# Reshaping a nanobody against Clostridium ribose-5-phosphate isomerase

The starting design is a 113-residue nanobody that sits against a mostly helical patch of ribose-5-phosphate isomerase from Clostridium. Every structure and outcome here comes from computation, and none has been measured in the laboratory.

Target sequence, possibly one domain of the protein: MKQDALDDLLEFVLGINGMSLEDMVDFLRKKENLYMLILIMKDYHFLHDKRVKEILGEHNKNINSTLRKAEEKILINSSFREKYFRIDEKIKKII

Starting nanobody: QVQLQESGGGLVQPGGSLRLSCAASGTDISLKVMGWYRQAPGKERELVASIIRRGFTNYAESVEGRFTISRDNVKNTLYLQMNSLKPEDTAMYYCRDLYTGSWGQGTQVTVSS

Computed backbone of the complex, before any changes:
Amino acid sequence: MKQDALDDLLEFVLGINGMSLEDMVDFLRKKENLYMLILIMKDYHFLHDKRVKEILGEHNKNINSTLRKAEEKILINSSFREKYFRIDEKIKKII
Amino acid sequence: QVQLQESGGGLVQPGGSLRLSCAASGTDISLKVMGWYRQAPGKERELVASIIRRGFTNYAESVEGRFTISRDNVKNTLYLQMNSLKPEDTAMYYCRDLYTGSWGQGTQVTVSS
């Protein structure tokens, strides 16, 4: 099957965090990581892709409230915002 | 199955260079997300560099501009070119297949005068 932009993005997320796909479940138990992934997937229009829903698992049940909290964190926390923009700059070189 | 064998480590002076190799078997590294990690004594393993299937790379801030990850798909080998080496680069270096989570056995890099 052809590799698409979402595949590249997911591989990039694995690479920048130095983790295997199996590690993703534990990675997303930390709210900062969950918020970061959800913001990225929303901004690149992949939040509703079935592959992303599979990765998010049970987090899908509260996705709207989680997204709202992640958006609030980007507005009020400069460290989190700086990290987001640094990651986003790298993603733009890939996609 | 998947086997990863690192080589190319050694003792080098500050400012020197080394090229690490990771020979892979049982997998095609051109189809994988691959990474180099290092572990200094008493510290956790940390990511040094990664490369995705399409060839885009990422580097730890501490090595950016000095280290280059690459691969040779014909030889099925992952490389880490390390330039301008510093004593803080001293560590056991590992390659990893990020799809399976498989690790190599490691190769020691020691940077001292």

Residues are numbered sequentially along each chain, without an antibody numbering scheme. In CDR1, the nanobody's V33 lies against target E11. In CDR2, R53 and R54 form salt bridges with target E11 and D8, S50 hydrogen-bonds to the backbone of target G15, and F56 rests on target I94. Framework residues Y37 and L47 cover target G18, in a loop. In CDR3, R96 pairs with target D23, L98 makes a backbone hydrogen bond with target L21, and Y99 reaches E11.

Each round modifies the current lead, the best design so far, and is compared with it. All replacements are in the nanobody.

## Round 1: Y99W

Y99W leaves predicted affinity about the same. Tyrosine lies against target E11 and hydrogen-bonds to it, whereas tryptophan loses that bond and spreads over target L10, E11 and L14. The extra nonpolar contact may offset the lost polar one. The starting design remains the current lead.

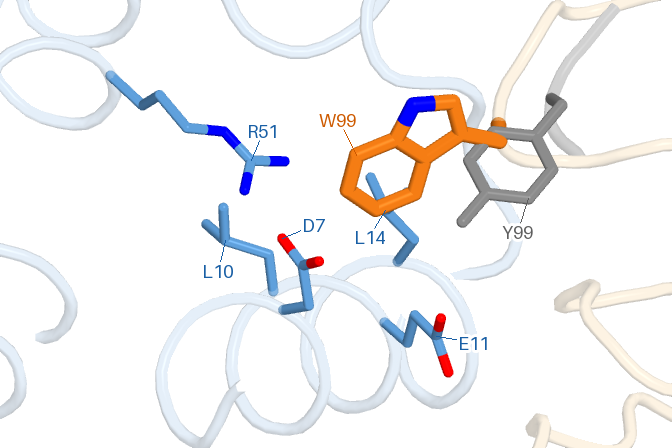
Y99W near target D7, L10, E11, L14 and R51, with the old side chain gray, the new one orange and target residues blue. Only one of the repeated predictions is pictured each time, with dashes for its possible hydrogen bonds; a bond that most other predictions lack is treated as absent in the text.

## Round 2: I52L + R96S + Y99F

With I52L + R96S + Y99F, predicted affinity decreases. The variant has no reliable pose, so only the old contacts offer clues. Serine cannot reproduce R96's salt bridge to target D23, phenylalanine lacks a hydroxyl for target E11, and leucine changes the shape beside that glutamate. The three effects cannot be separated, and the set is dropped.

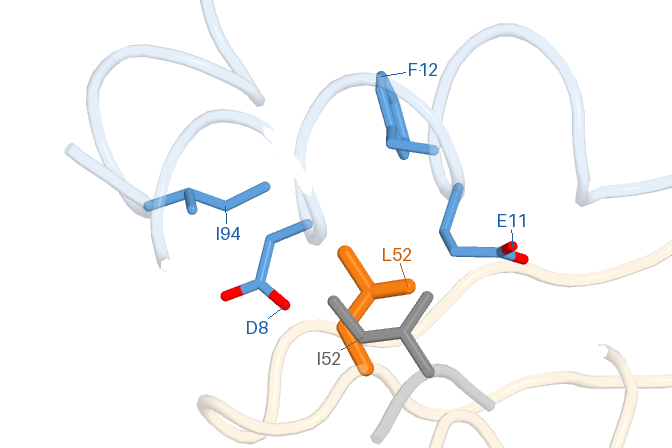
I52L with target D8, E11, F12 and I94.

## Round 3: V33T + R53N + Y59N

V33T + R53N + Y59N comes out behind in the prediction and is discarded. Its placement is uncertain. Asparagine lacks the charge with which R53 pairs with target E11, and threonine adds polarity where V33 meets the same residue. Y59 only grazes target K90, so the other two are likelier causes.

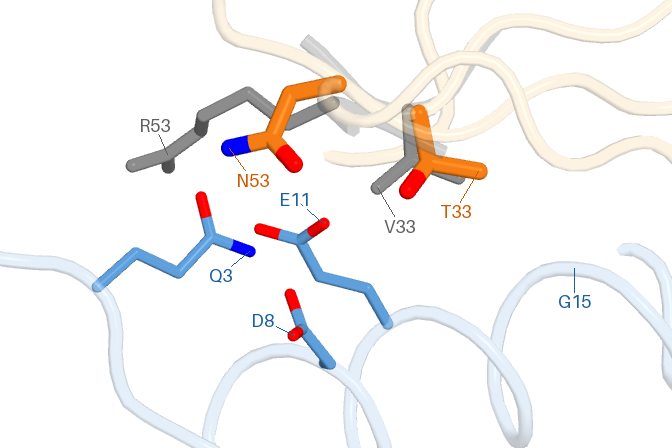
R53N and V33T laid onto the earlier pose, with target Q3, D8, E11 and G15.

## Round 4: V33A + I52T + Y99W

Predicted affinity increases with V33A + I52T + Y99W, and this variant becomes the current lead. A33 still touches target E11 and adds a backbone hydrogen bond to it. T52 lies against target F12 and G15, where isoleucine met E11, and W99 covers target D7, E11 and L21.

Nearby, R53 shifts its salt bridge from target E11 to D8 and releases Q3, F56 gains target F12 and K90, and R96 loses its bond to target G18. Smaller side chains at 33 and 52 may let the helix settle differently. Y99W alone made little difference, but no single replacement can take the credit.

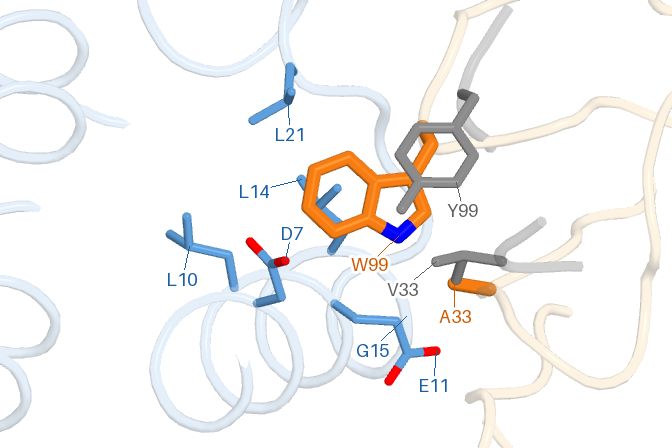
Y99W and V33A with target D7, L10, E11, L14, G15 and L21.

## Round 5: F56M + L98M

F56M + L98M makes predicted affinity much lower. In the current lead, which stays, F56 rests against target F12, K90 and I94, and L98 against target L14, G18 and M19. Methionine is also nonpolar, but its flexible chain may fill these sites less well than a ring or a branch. No dependable pose is available to check this.

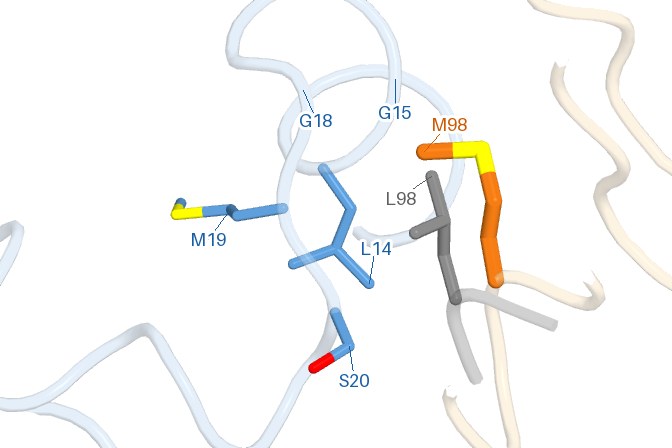
L98M with target L14, G15, G18, M19 and S20.

## Round 6: I51Q + R54K + L98N

I51Q + R54K + L98N falls far behind in the prediction and is set aside, its pose unresolved. Asparagine puts a polar amide into L98's largely nonpolar site. Lysine keeps R54's charge but changes the geometry offered to target D8. I51 has no steady target contact, though replacing it could disturb the nanobody's own fold.

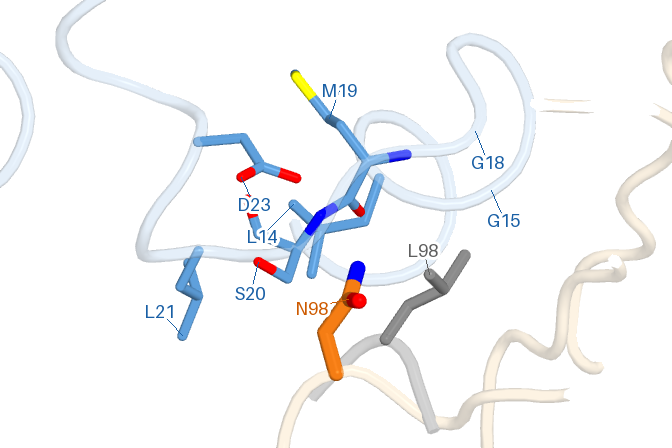
L98N laid onto the earlier pose, with target L14, G15, G18, M19, S20, L21 and D23.

## Round 7: D28N

Predicted affinity is essentially unchanged by D28N. Neither aspartate nor asparagine at this CDR1 position holds a steady contact with the target, so the charge seems to matter little. W99 picks up target L14, but the replacement is not kept.

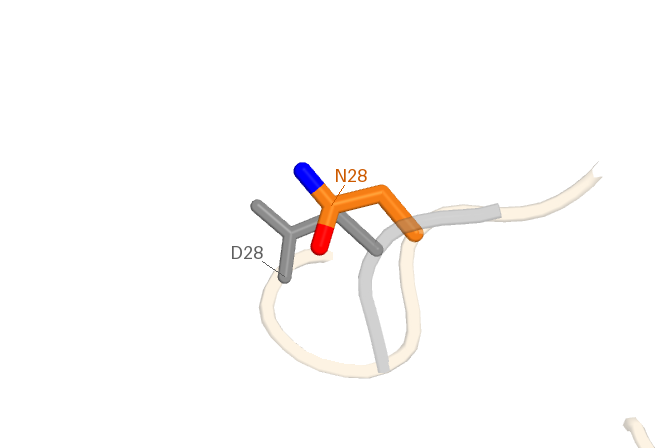
D28N, with no target residue close enough to be drawn.

## Round 8: T52K + N58V + W99R

For T52K + N58V + W99R, predicted affinity decreases sharply and no convincing pose emerges. Lysine brings a long, charged chain to T52's place beside target F12 and G15. Valine cannot make N58's side-chain hydrogen bond to the backbone of target I16, and arginine removes the ring lying against target L21. Any of these could contribute, and none is retained.

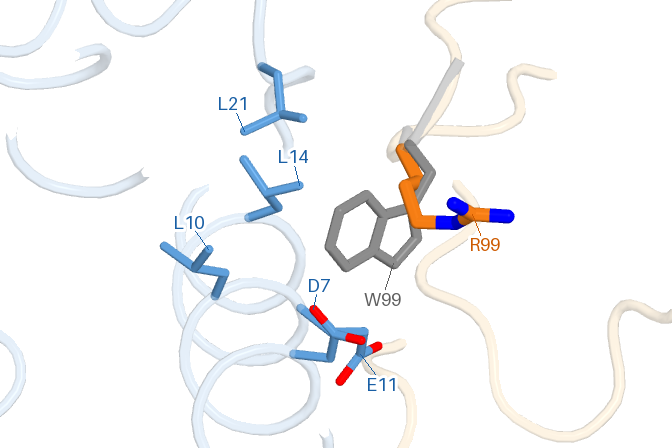
W99R laid onto the earlier pose, with target D7, L10, E11, L14 and L21.

## Round 9: R53H + R96L + G101K

R53H + R96L + G101K comes out far behind in the prediction and is dropped. The variant cannot be placed reliably. It removes arginines that pair with target acids, R53 with D8 and R96 with E22 and D23, which plausibly costs charge complementarity. It also adds bulk where G101 skims target S20 and E22.

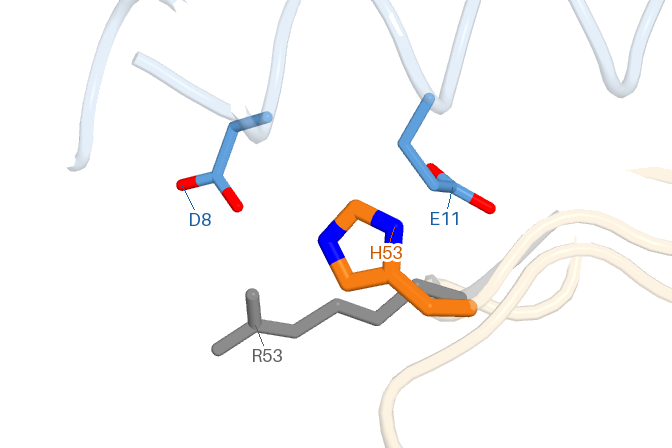
R53H laid onto the earlier pose, with target D8 and E11.

## Round 10: N58Y

N58Y alone leaves predicted affinity much lower, so asparagine stays. N58 lies against target I16 and hydrogen-bonds to its backbone. A tyrosine ring probably neither fits that space nor presents a donor at the same distance, although the variant's own contacts are undetermined.

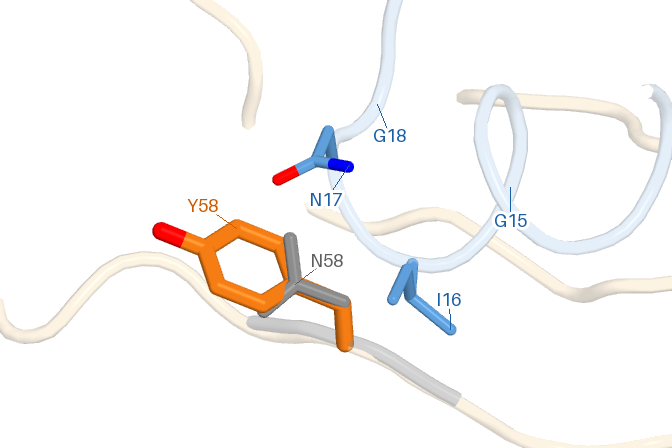
N58Y laid onto the earlier pose, with target G15, I16, N17 and G18.

## Round 11: G101S

With G101S, predicted affinity decreases steeply, and glycine is kept. G101 only brushes target S20 and E22, and the variant has no trustworthy pose, so contacts do not explain the result. CDR3 may need a backbone conformation, or a close clearance, that only glycine allows.

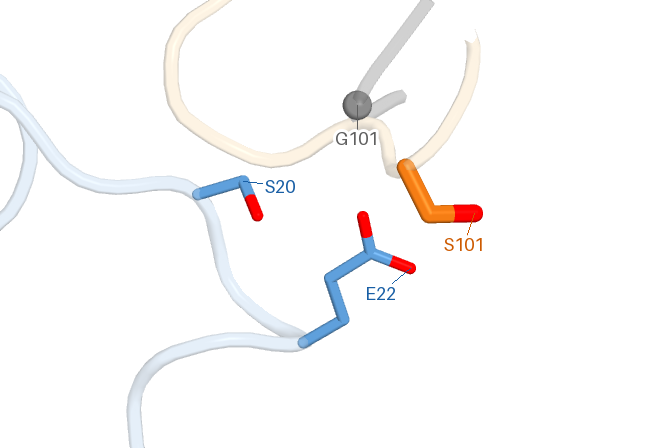
G101S laid onto the earlier pose, with target S20 and E22.

## Round 12: S50K + R96K

Predicted affinity is far lower for S50K + R96K, which is discarded without a settled pose. S50 hydrogen-bonds to the backbone of target G15, a close approach that probably leaves no room for lysine. At 96, lysine preserves the charge but may not span target S20, E22 and D23 as arginine's broad guanidinium group does.

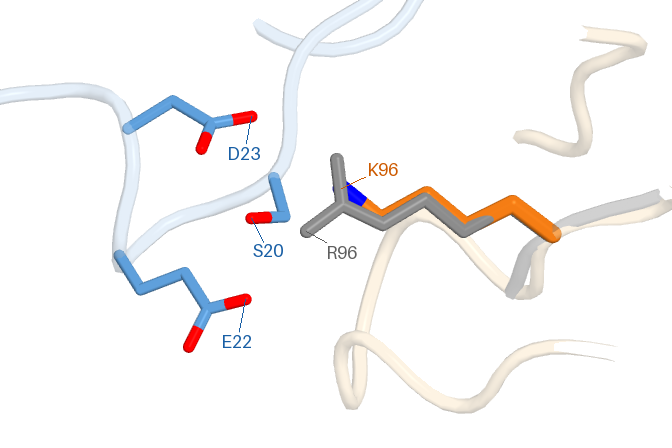
R96K laid onto the earlier pose, with target S20, E22 and D23.

## Round 13: T52Y

T52Y comes out behind in the prediction, and threonine stays. T52 fits against target F12 and G15, where the glycine lets the nanobody come close to the helix. A large ring may obstruct that approach, though the tyrosine variant's placement is uncertain.

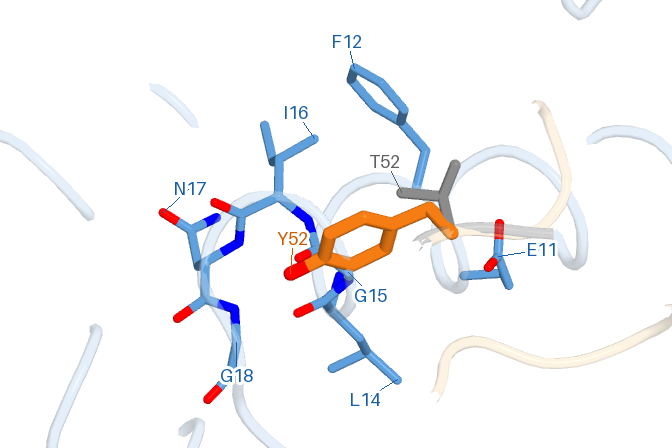
T52Y laid onto the earlier pose, with target E11, F12, L14, G15, I16, N17 and G18.

## Round 14: D28N + K32R

With D28N + K32R, predicted affinity is higher, and both replacements enter the current lead. K32 only grazes target E11, whereas R32 forms a salt bridge with it, perhaps through its longer reach. A33's close contact and R53's backbone bond to E11 are lost. N28 stays clear of the target, and since D28N alone had little effect, K32R is the likely source of the gain.

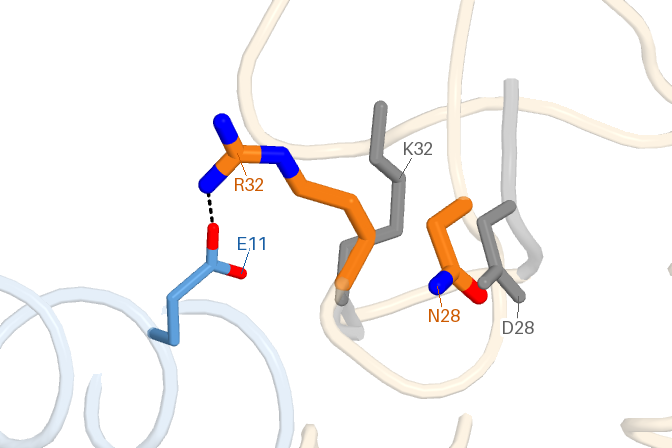
K32R and D28N with target E11.

## Round 15: A33P + T52S

A33P + T52S brings a large decrease in predicted affinity and is not adopted. No firm pose is found. A33 hydrogen-bonds through its backbone to target E11, and proline has no amide hydrogen to donate. Serine lacks the methyl group that may help T52 fit against target F12, G15 and I16.

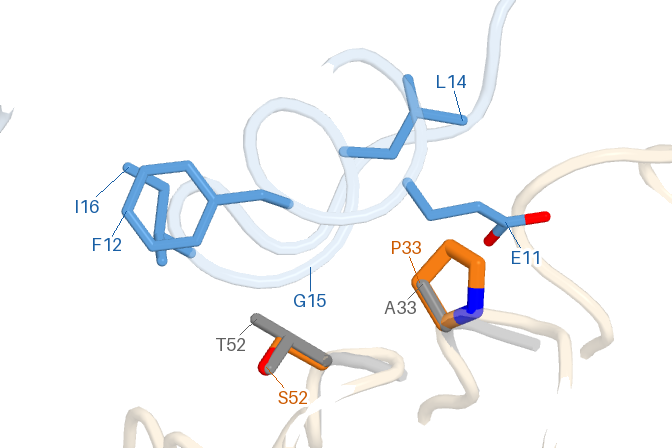
T52S and A33P laid onto the earlier pose, with target E11, F12, L14, G15 and I16.

## Round 16: A33V + N58Y + W99F

A33V + N58Y + W99F lands far behind in the prediction, without a credible pose, and the current lead stands. Valine restores bulk beside target E11 and L14, while phenylalanine offers less surface than W99 spreads across target L10, E11, L14 and L21. N58 now contacts the target only lightly, but N58Y was costly alone and could account for the loss.

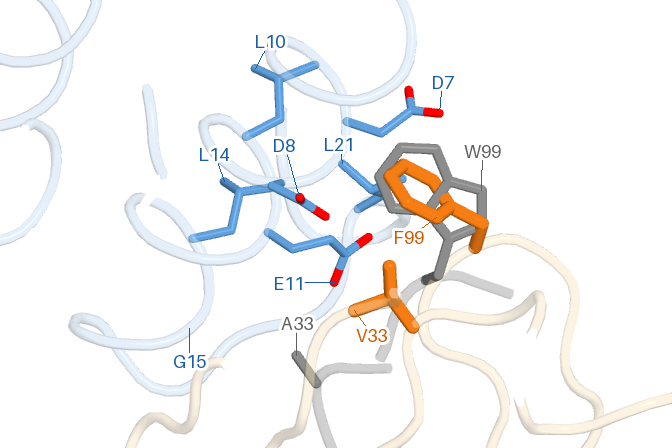
W99F and A33V with target D7, D8, L10, E11, L14, G15 and L21.

## Round 17: I29S

Predicted affinity increases greatly with I29S, which joins the current lead. Neither residue at 29 makes steady contact with the target, so the effect appears indirect. R32 moves its salt bridge from target E11 to D7 while lying against E11, and A33 regains contact with E11. T52 leaves target G15, and R53 lies less closely against E11. A small polar residue may let CDR1 rearrange, but these shifts do not clearly explain so large a gain.

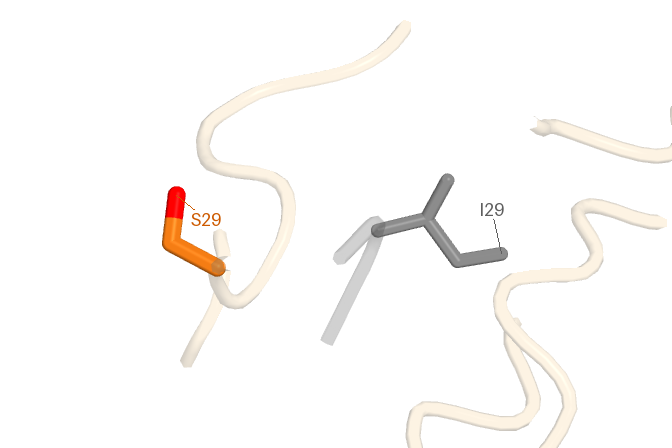
I29S, with the old nanobody laid onto the new pose and no target residue close enough to be drawn.

## Round 18: R32D + F56Y + R96T

R32D + F56Y + R96T gives much lower predicted affinity and is dropped. The variant's position is unresolved. Aspartate puts a negative charge where R32 meets target D7 and E11, and threonine cannot replace R96's salt bridge to target D23. Tyrosine adds a hydroxyl near target I94. The charge changes seem the likelier causes.

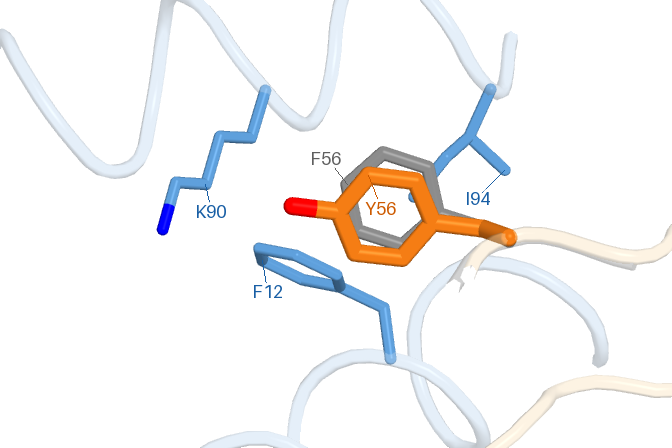
F56Y laid onto the earlier pose, with target F12, K90 and I94.

## Round 19: R53K + G101F

R53K + G101F finishes far behind in the prediction, with no reliable placement, and is not kept. Lysine may reproduce R53's salt bridge to target E11 imperfectly. Phenylalanine adds a ring near target S20, at a position where even serine was costly, so G101F could be enough to explain the outcome.

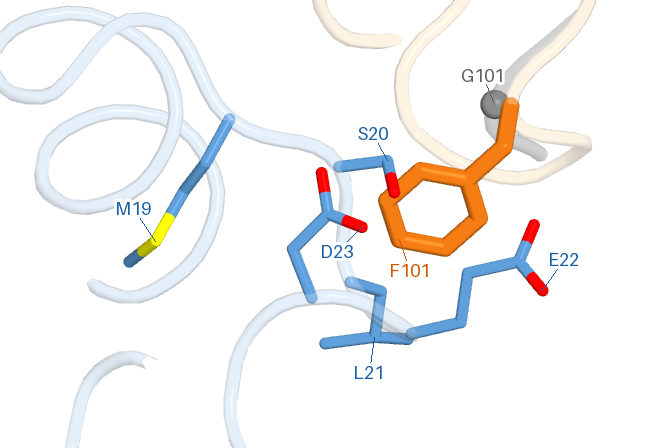
G101F laid onto the earlier pose, with target M19, S20, L21, E22 and D23.

## The final design

The best design is that of round 17, carrying D28N + I29S + K32R + V33A + I52T + Y99W. Its predicted affinity is far higher than that of the starting design, and the modelled interface is moderately confident.

Final nanobody: QVQLQESGGGLVQPGGSLRLSCAASGTNSSLRAMGWYRQAPGKERELVASITRRGFTNYAESVEGRFTISRDNVKNTLYLQMNSLKPEDTAMYYCRDLWTGSWGQGTQVTVSS

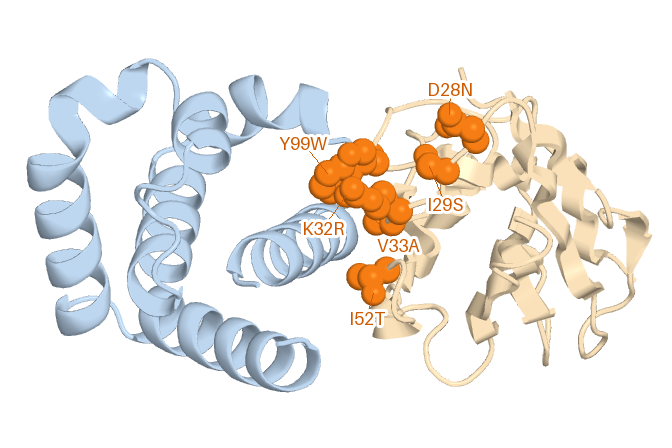
The final complex, with the target pale blue, the nanobody pale orange and side chains that differ from the start as orange spheres.

## What this target wants from a binder

The predictions favor positive charge facing the target's acidic residues. Nanobody R32 pairs with target D7, R53 with E11, R54 with D8 and R96 with D23. Every variant replacing one of these arginines comes out behind, even with lysine, although each also carries other replacements.

Close to the helix, the predictions favor small side chains: nanobody A33 and T52 at target E11, and S50 at the backbone of target G15. Larger nonpolar groups suit the flanks, with nanobody W99 over target L10, L14 and L21, L98 against L14, and F56 against I94. Framework Y37 and L47 cover target G18, and N58 meets target I16.

The clearest things to avoid, each tested alone, are tyrosine at nanobody position 52 or 58 and even a small side chain in place of G101. Positions with little direct contact also deserve attention, since the predictions strongly favor both that glycine and serine over isoleucine at 29.